# Fitting a minibinder to NADH-quinone oxidoreductase subunit C

The site on this Chloroflexota protein, subunit C of NADH-quinone oxidoreductase, posed a mixed chemical problem. Aromatic rings, leucines and prolines needed nonpolar cover, while the charged side chains and exposed backbone among them needed water or polar partners. A helical binder of 65 residues had to accommodate both.

Target sequence: MVENNNNGDKSPEEMVTLDEKGQFLEQTVPGLLSSYEIEIGRSSDTLALIIDPKDLLGIFNILKHDSQTYFDFLVCISVVDYIEYIQIVYHLLSTTKQHKLVVKADLDAGQPSISSLTSLWLGADWYEREGHDLFGVWFEGHPNLEPLLLYEGFEGHPGLKSYPLPEYKEW

Starting binder: DFKKRILEEFEEAAKSFPGNEELKERFLKYFKLGKMFVEDEEELRKYKKKLIRNLKEQLRAYLNQ

Folding the sequences together gives this model.
Amino acid sequence: MVENNNNGDKSPEEMVTLDEKGQFLEQTVPGLLSSYEIEIGRSSDTLALIIDPKDLLGIFNILKHDSQTYFDFLVCISVVDYIEYIQIVYHLLSTTKQHKLVVKADLDAGQPSISSLTSLWLGADWYEREGHDLFGVWFEGHPNLEPLLLYEGFEGHPGLKSYPLPEYKEW
Amino acid sequence: DFKKRILEEFEEAAKSFPGNEELKERFLKYFKLGKMFVEDEEELRKYKKKLIRNLKEQLRAYLNQ
Repeated sequence: MVENNNNGDKSPEEMVTLDEKGQFLEQTVPGLLSSYEIEIGRSSDTLALIIDPKDLLGIFNILKHDSQTYFDFLVCISVVDYIEYIQIVYHLLSTTKQHKLVVKADLDAGQPSISSLTSLWLGADWYEREGHDLFGVWFEGHPNLEPLLLYEGFEGHPGLKSYPLPEYKEW
Repeated sequence: DFKKRILEEFEEAAKSFPGNEELKERFLKYFKLGKMFVEDEEELRKYKKKLIRNLKEQLRAYLNQ
């Protein structure tokens, strides 16, 4: 009964059990991505991968096209500002396998950049424009990073925690 | 005072669209931010129209297929 190991890396949030489809992915994805360094985790009741941003296109190409994963649908892209780094969170769904996956990539906060997914999912277009507007993430290969949410001429990226927002308490 | 009226117009337009309330709130948040900086009424109406169009297109893409 040595519980000193309880305070090791035992801070996985969400102790929620994966459903059968999530368990299948947990058993399958590491083998499919064996040539990449990935970290396995959880986002609530969903399997999550943490990947190196440089591997994005290679990993997502496999996840989209392999018959065991077949993630044909990009549900959304979220951007989280942790101040010292920017995290991009991808939510994937297979409409035929009916399973879902979360993939996270940590970007350098100074010049956050990652490949665009518009070559794999056209639906990435709008989410990447938003991420650029609000957080300044550069999506390499995106055909047109025109503002989605901000007015023309807006200075800065108001999604960042460092951005000074006047009177935002009532937003 | 025109800012309040235009904001109400935005809220009414966004409320009329079905679906994804989180997306609507996100567009509203950033319209409110822009409203604080845009001083010209014509420019603010152009911004409102742009955002409503973008919101509609994104809601349609989300709900469709």

All structures and binding effects described here were computed, not measured. Residues numbered up to 65 are the binder's, and all higher numbers are the target's. Each mutant was built on and compared with the baseline, the best design up to that point.

## The Trp126 patch and the Pro166 edge

Alanine was put in place of Gln58, a third-helix residue that lay against target Trp126. In terms of predicted binding, this was an improvement, and the mutant became the baseline. Ala58 still met Trp126 and Leu23 joined it, although Leu33, Phe37 and Asn54 each gave up a contact. A methyl group probably suited the indole ring better than a long polar side chain did.

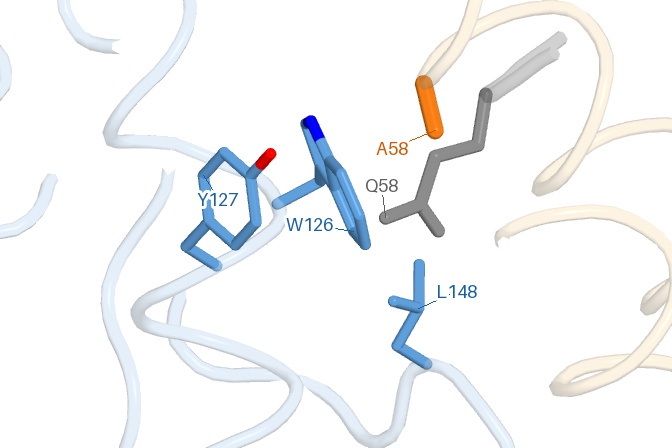
Alanine in place of Gln58 near target Trp126, Tyr127 and Leu148, with the old side chain gray, the new one orange and the target blue. Only one of the repeated predictions is pictured each time, with dashes for its possible hydrogen bonds; only those that persist from model to model count as bonds in the text.

Glycine went in place of Met36, which rested on target Pro166 from the second helix. Predicted affinity held, and the baseline stayed. Gly36 only grazed Tyr168, while Phe37 picked up Phe154. The methionine contact appeared dispensable.

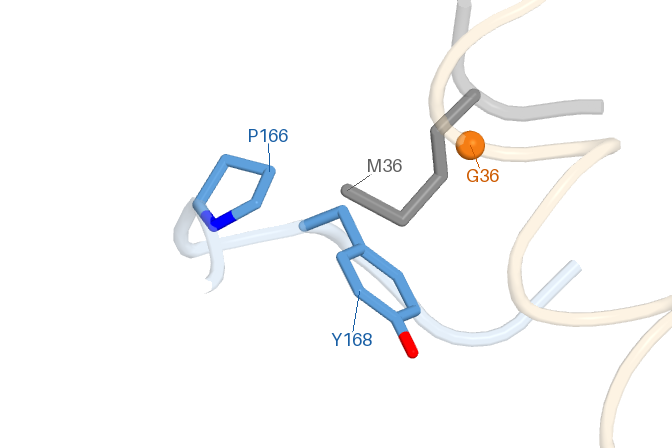
Glycine in place of Met36, with target Pro166 and Tyr168.

## The third helix and its tail

Scored valine in place of Asn54 with proline in place of Tyr62. Asn54 had touched target Leu148 and hydrogen-bonded to its backbone, and Tyr62 had leaned on Phe73. Predicted verdict: a large loss. No reliable bound arrangement emerged. Valine cannot make that side-chain bond and proline disrupts helices, so either could have been responsible.

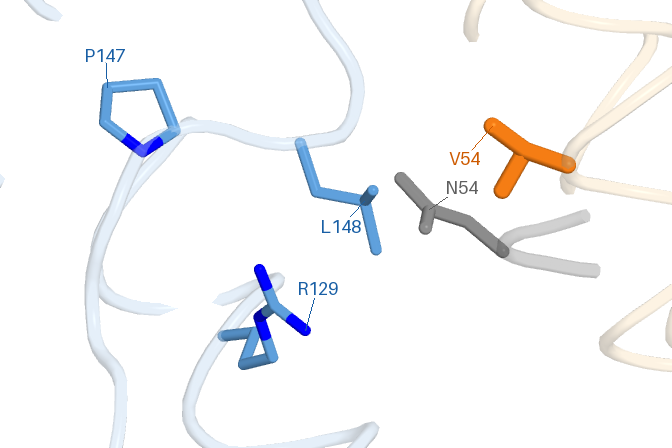
Valine in place of Asn54, with target Arg129, Pro147 and Leu148.

One mutant carried valine in place of Ala61, which touched target Leu122, and tyrosine in place of Gln65. That terminal glutamine had nestled against Phe73, Leu74 and Gly123 and bonded to the Leu74 backbone. In modelled binding, the pair was a step backward. Val61 only brushed Gly123, Tyr65 kept just Phe73, and Tyr62 lost that ring. The added bulk may have unseated the helix end.

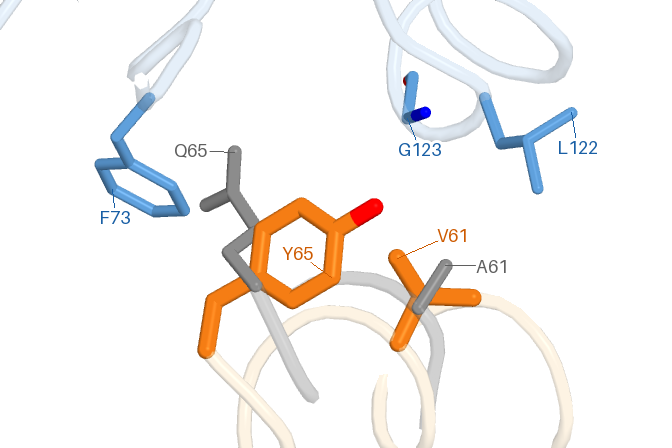
Tyrosine in place of Gln65 and valine in place of Ala61 near target Phe73, Leu122 and Gly123, with the old binder laid onto the new pose.

Alanine in place of Val38, a loop residue against target Tyr151, was combined with glutamate in place of Asn54, the partner of Leu148. As a result, computed affinity was essentially unchanged, and neither mutation was kept. Ala38 still reached Tyr151. Glu54 formed a salt bridge with Arg129 and touched Leu149, which may have offset the lost backbone bond.

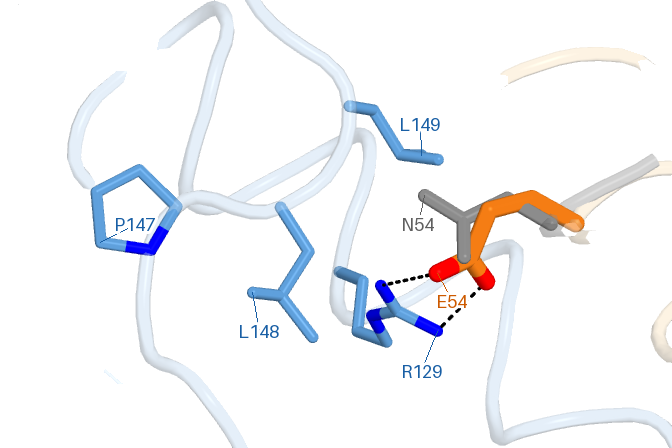
Glutamate in place of Asn54, with target Arg129 and Pro147 through Leu149.

Scored glutamate in place of Tyr30, lysine in place of Leu51 and leucine in place of Ala61. Tyr30 had covered target Leu134, Leu149 and Leu150, Leu51 had met Leu149, and Ala61 had met Leu122. Predicted verdict: a heavy loss. The binder could not be placed with confidence. Two charges facing a leucine patch were a plausible cause, though crowding at position 61 could also have contributed.

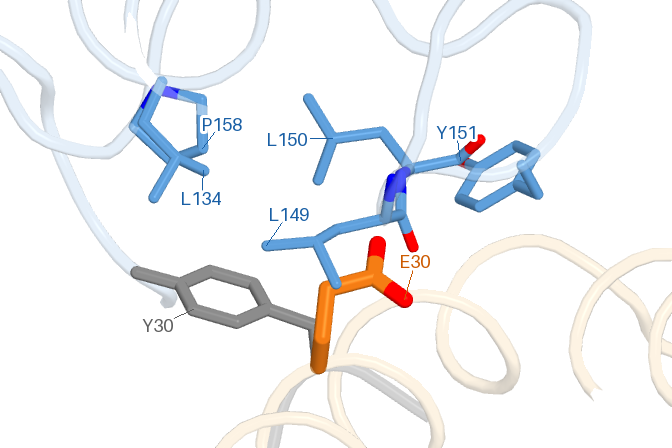
Glutamate in place of Tyr30, laid onto the earlier pose, with target Leu134, Leu149, Leu150, Tyr151 and Pro158.

Valine in place of Tyr47 was paired with leucine in place of Gln65. Tyr47 had bonded to the target's Leu149 backbone and lain along Leu150 and Tyr151, while Gln65 had bonded to Leu74. For predicted binding, this was a long step backward. The model found no dependable pose. Both new side chains lacked hydrogen-bonding groups, and their effects could not be separated.

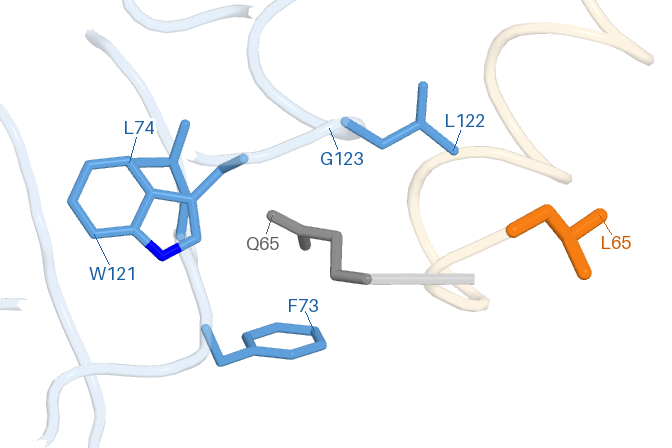
Leucine in place of Gln65, laid onto the earlier pose, with target Phe73, Leu74 and Trp121 through Gly123.

## The Phe154 loop and the Phe73 strand

Serine went in place of Leu33, which pressed against target Phe154 from the second helix. With this mutation alone, predicted affinity fell sharply. No convincing complex formed in the model. A small polar side chain presumably gave too little nonpolar cover at this position.

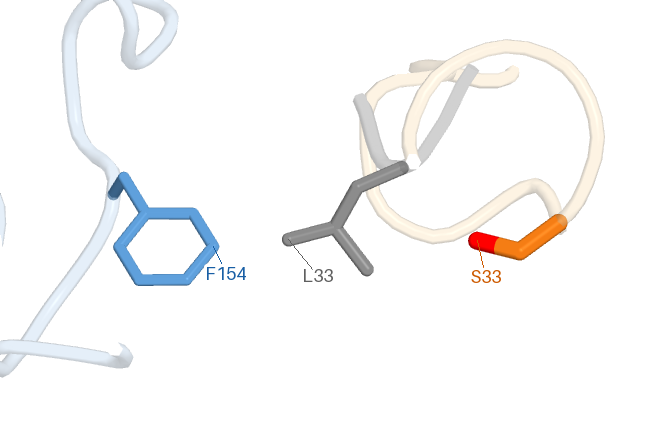
Serine in place of Leu33, laid onto the earlier pose, with target Phe154.

Scored glutamine in place of Leu33 with tyrosine in place of Val38, residues that had touched target Phe154 and Tyr151, respectively. Predicted verdict: a loss. Tyr38 stayed on Tyr151, but Gln33 found no lasting partner, and Met36 and Phe37 both left Pro166. Given the serine result, polarity at position 33 was the likelier cause, although the tyrosine was not tested alone.

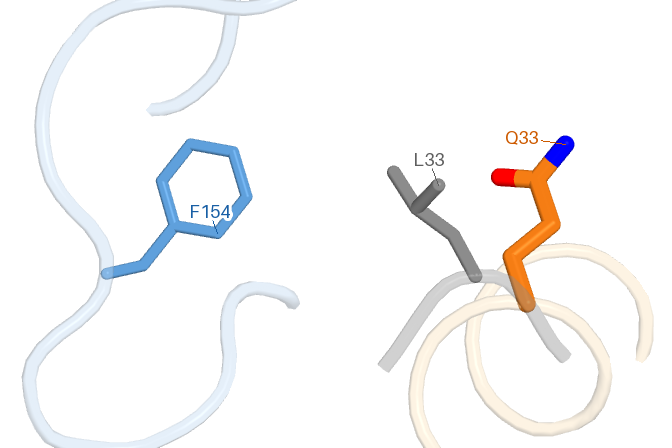
Glutamine in place of Leu33, with target Phe154.

Isoleucine was put in place of Gln65, again removing the amide that sat by target Phe73 and Gly123 and bonded to Leu74. In terms of computed binding, it was a step down from the baseline. Ile65 made no stable contact, and Tyr62 came off Phe73. This single mutation suggested that the glutamine's backbone bond helped tether the tail.

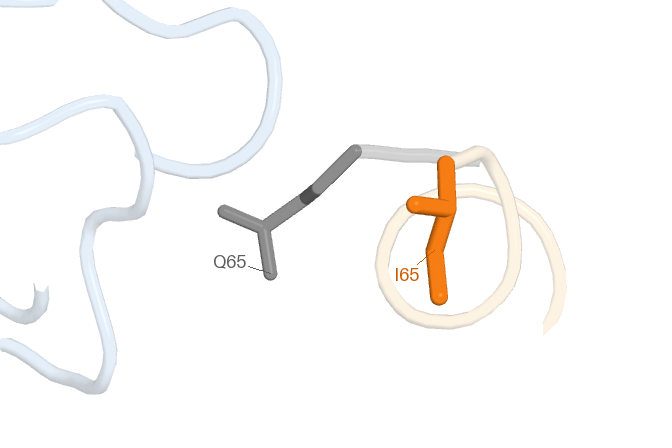
Isoleucine in place of Gln65, with the old binder laid onto the new pose and no target residue near enough to draw.

Lysine went in place of Phe37, whose ring contacted target Tyr151 and Pro166. As a result, predicted affinity decreased. The mutant's position on the target was uncertain. A flexible, charged chain was probably a poor substitute for a flat face among these rings.

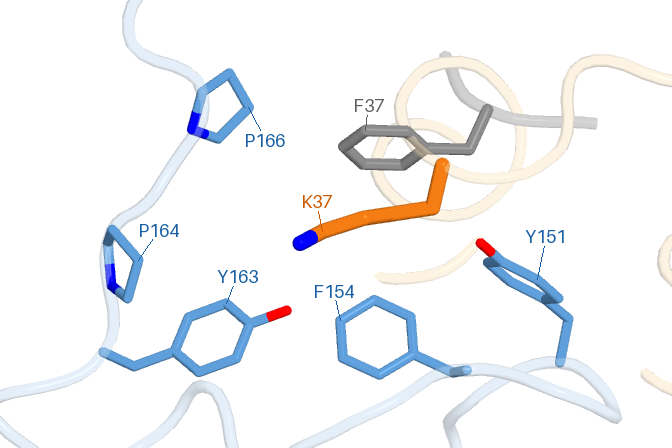
Lysine in place of Phe37, laid onto the earlier pose, with target Tyr151, Phe154, Tyr163 and Pro166.

## Around Leu149 and Leu150

Scored aspartate in place of Leu23, which touched target Trp126, with phenylalanine in place of Tyr47, whose hydroxyl bonded to the Leu149 backbone. Modelled verdict: a loss. Phe47 kept the packing on Leu150 and Tyr151 but not the bond. Asp23 had no consistent partner, and Phe27 left Leu148. Either the missing hydroxyl or the new charge could have explained the decline.

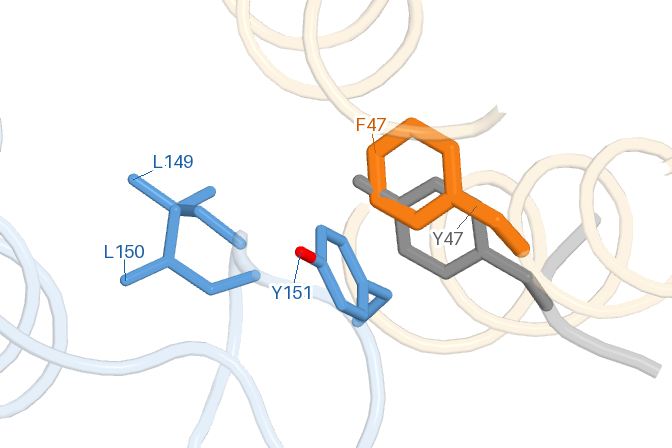
Phenylalanine in place of Tyr47, with target Leu149, Leu150 and Tyr151.

One mutant combined tryptophan in place of Tyr30, leucine in place of Gly34 and arginine in place of Lys50. Tyr30 had covered target Leu134, Leu149 and Leu150, whereas Gly34 had only skimmed Tyr151, and Lys50 had hardly reached Pro147 and Leu150. In predicted binding, this was a large improvement, and all three entered the baseline. Trp30 spanned Leu134, Leu149, Pro158 and Gly159. Leu34 settled against Leu150, Tyr151 and Phe154, and Arg50 bonded to the backbone of Pro147 and Leu150. Fuller packing and better-satisfied backbone groups were the likely reasons, but the credit could not be divided.

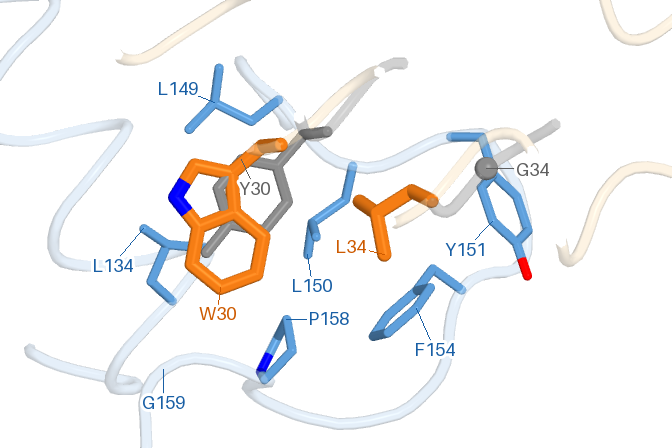
Tryptophan in place of Tyr30 and leucine in place of Gly34, with target Leu134, Leu149 through Tyr151, Phe154, Pro158 and Gly159.

Isoleucine went in place of Leu51, which touched target Leu149. Expected affinity held, so leucine stayed. Ile51 made the same contact, suggesting that either aliphatic shape fitted.

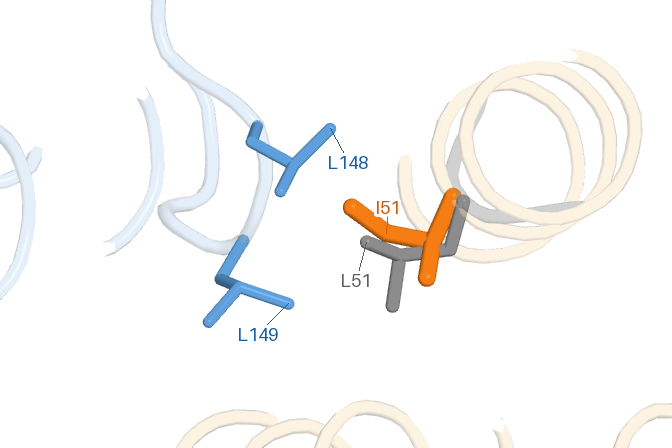
Isoleucine in place of Leu51, with target Leu148 and Leu149.

Scored methionine in place of Trp30, which stretched from target Leu134 to Gly159, with phenylalanine in place of Leu51, the neighbor of Leu149. Predicted verdict: a loss. Met30 kept Leu134 and Leu149 but missed Pro158 and Gly159, while Phe51 remained on Leu149. Leu34 also lost Phe154, and Phe37 lost Tyr151. The indole's breadth may have mattered, or the larger residue at 51 may have shifted the helices.

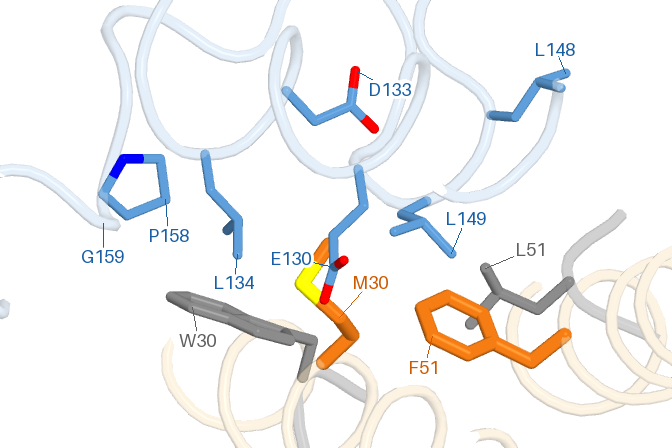
Methionine in place of Trp30 and phenylalanine in place of Leu51, with target Leu134, Leu148, Leu149, Pro158 and Gly159.

Histidine in place of Arg50 was paired with tryptophan in place of Gln65. The old residues had bonded to target backbone, Arg50 at Pro147 and Leu150 and Gln65 at Leu74. For modelled binding, this was a major setback. No trustworthy pose remained. Histidine probably lacked arginine's reach, and tryptophan may have been too bulky for the glutamine's niche.

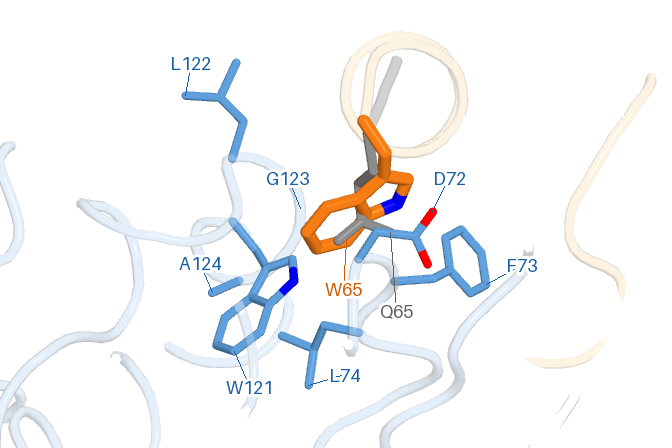
Tryptophan in place of Gln65, with target Phe73, Leu74 and Trp121 through Ala124.

## The rim at Pro166 and Tyr151

Isoleucine went in place of Leu33, which by then rested on target Pro166, and leucine in place of Lys35, which had no regular target contact. As a result, predicted affinity increased, and both mutations joined the baseline. Ile33 only grazed Leu165, and Leu35 still had no partner. On Trp126, Glu57 gained a contact and Leu23 lost one. These contacts did not explain the gain.

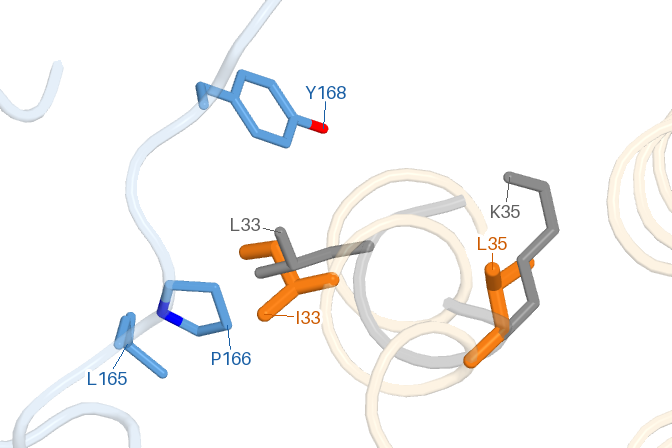
Isoleucine in place of Leu33 and leucine in place of Lys35, with target Leu165, Pro166 and Tyr168.

Scored isoleucine in place of Val38, which lay against target Tyr151. Predicted verdict: neutral, so valine stayed. Ile38 met the same ring, and its extra carbon apparently added little.

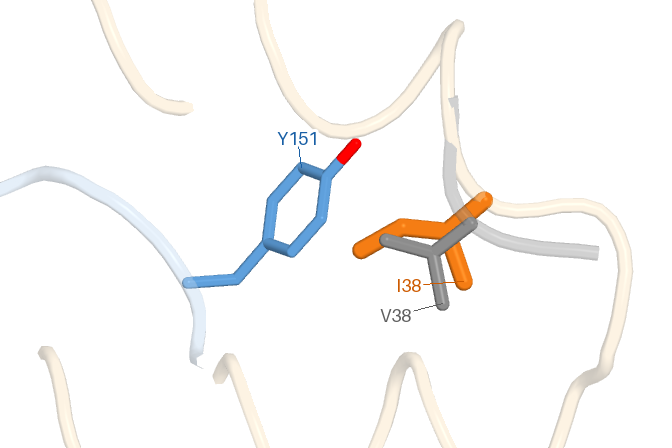
Isoleucine in place of Val38, with target Tyr151.

## What the target asked of a binder

The best design carried Trp30, Ile33, Leu34, Leu35, Arg50 and Ala58. It was predicted to bind far better than the starting binder, with a confidently modelled interface.

Final binder: DFKKRILEEFEEAAKSFPGNEELKERFLKWFKILLMFVEDEEELRKYKKRLIRNLKEALRAYLNQ

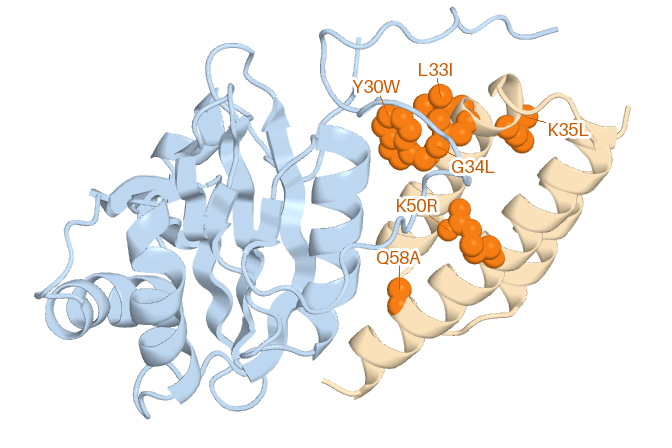
The final complex, with the target pale blue, the binder pale orange and the side chains that differ from the start as orange spheres.

The predictions favored broad nonpolar cover of the target loop from Leu148 to Pro166. That meant a large aromatic at 30, leucine at 34 and phenylalanine at 37, supported by aliphatic residues at 33 and 51. Against target Trp126, they favored alanine over glutamine at 58.

They also favored polar side chains that reached target backbone: Tyr47 to Leu149, Arg50 to Pro147 and Leu150, and Gln65 to Leu74. Of these, only Gln65 was tested alone. Asn54 bonded to Leu148, though a mutant with glutamate reaching Arg129 did about as well. Arg26, never mutated, paired with target Glu130.

Positions 36 and 38 appeared to leave some freedom. The predictions weighed against polar residues at 33, charges facing the nonpolar patches, and hydrophobic replacements for Gln65, and, less certainly, against proline or extra bulk near the end of the third helix.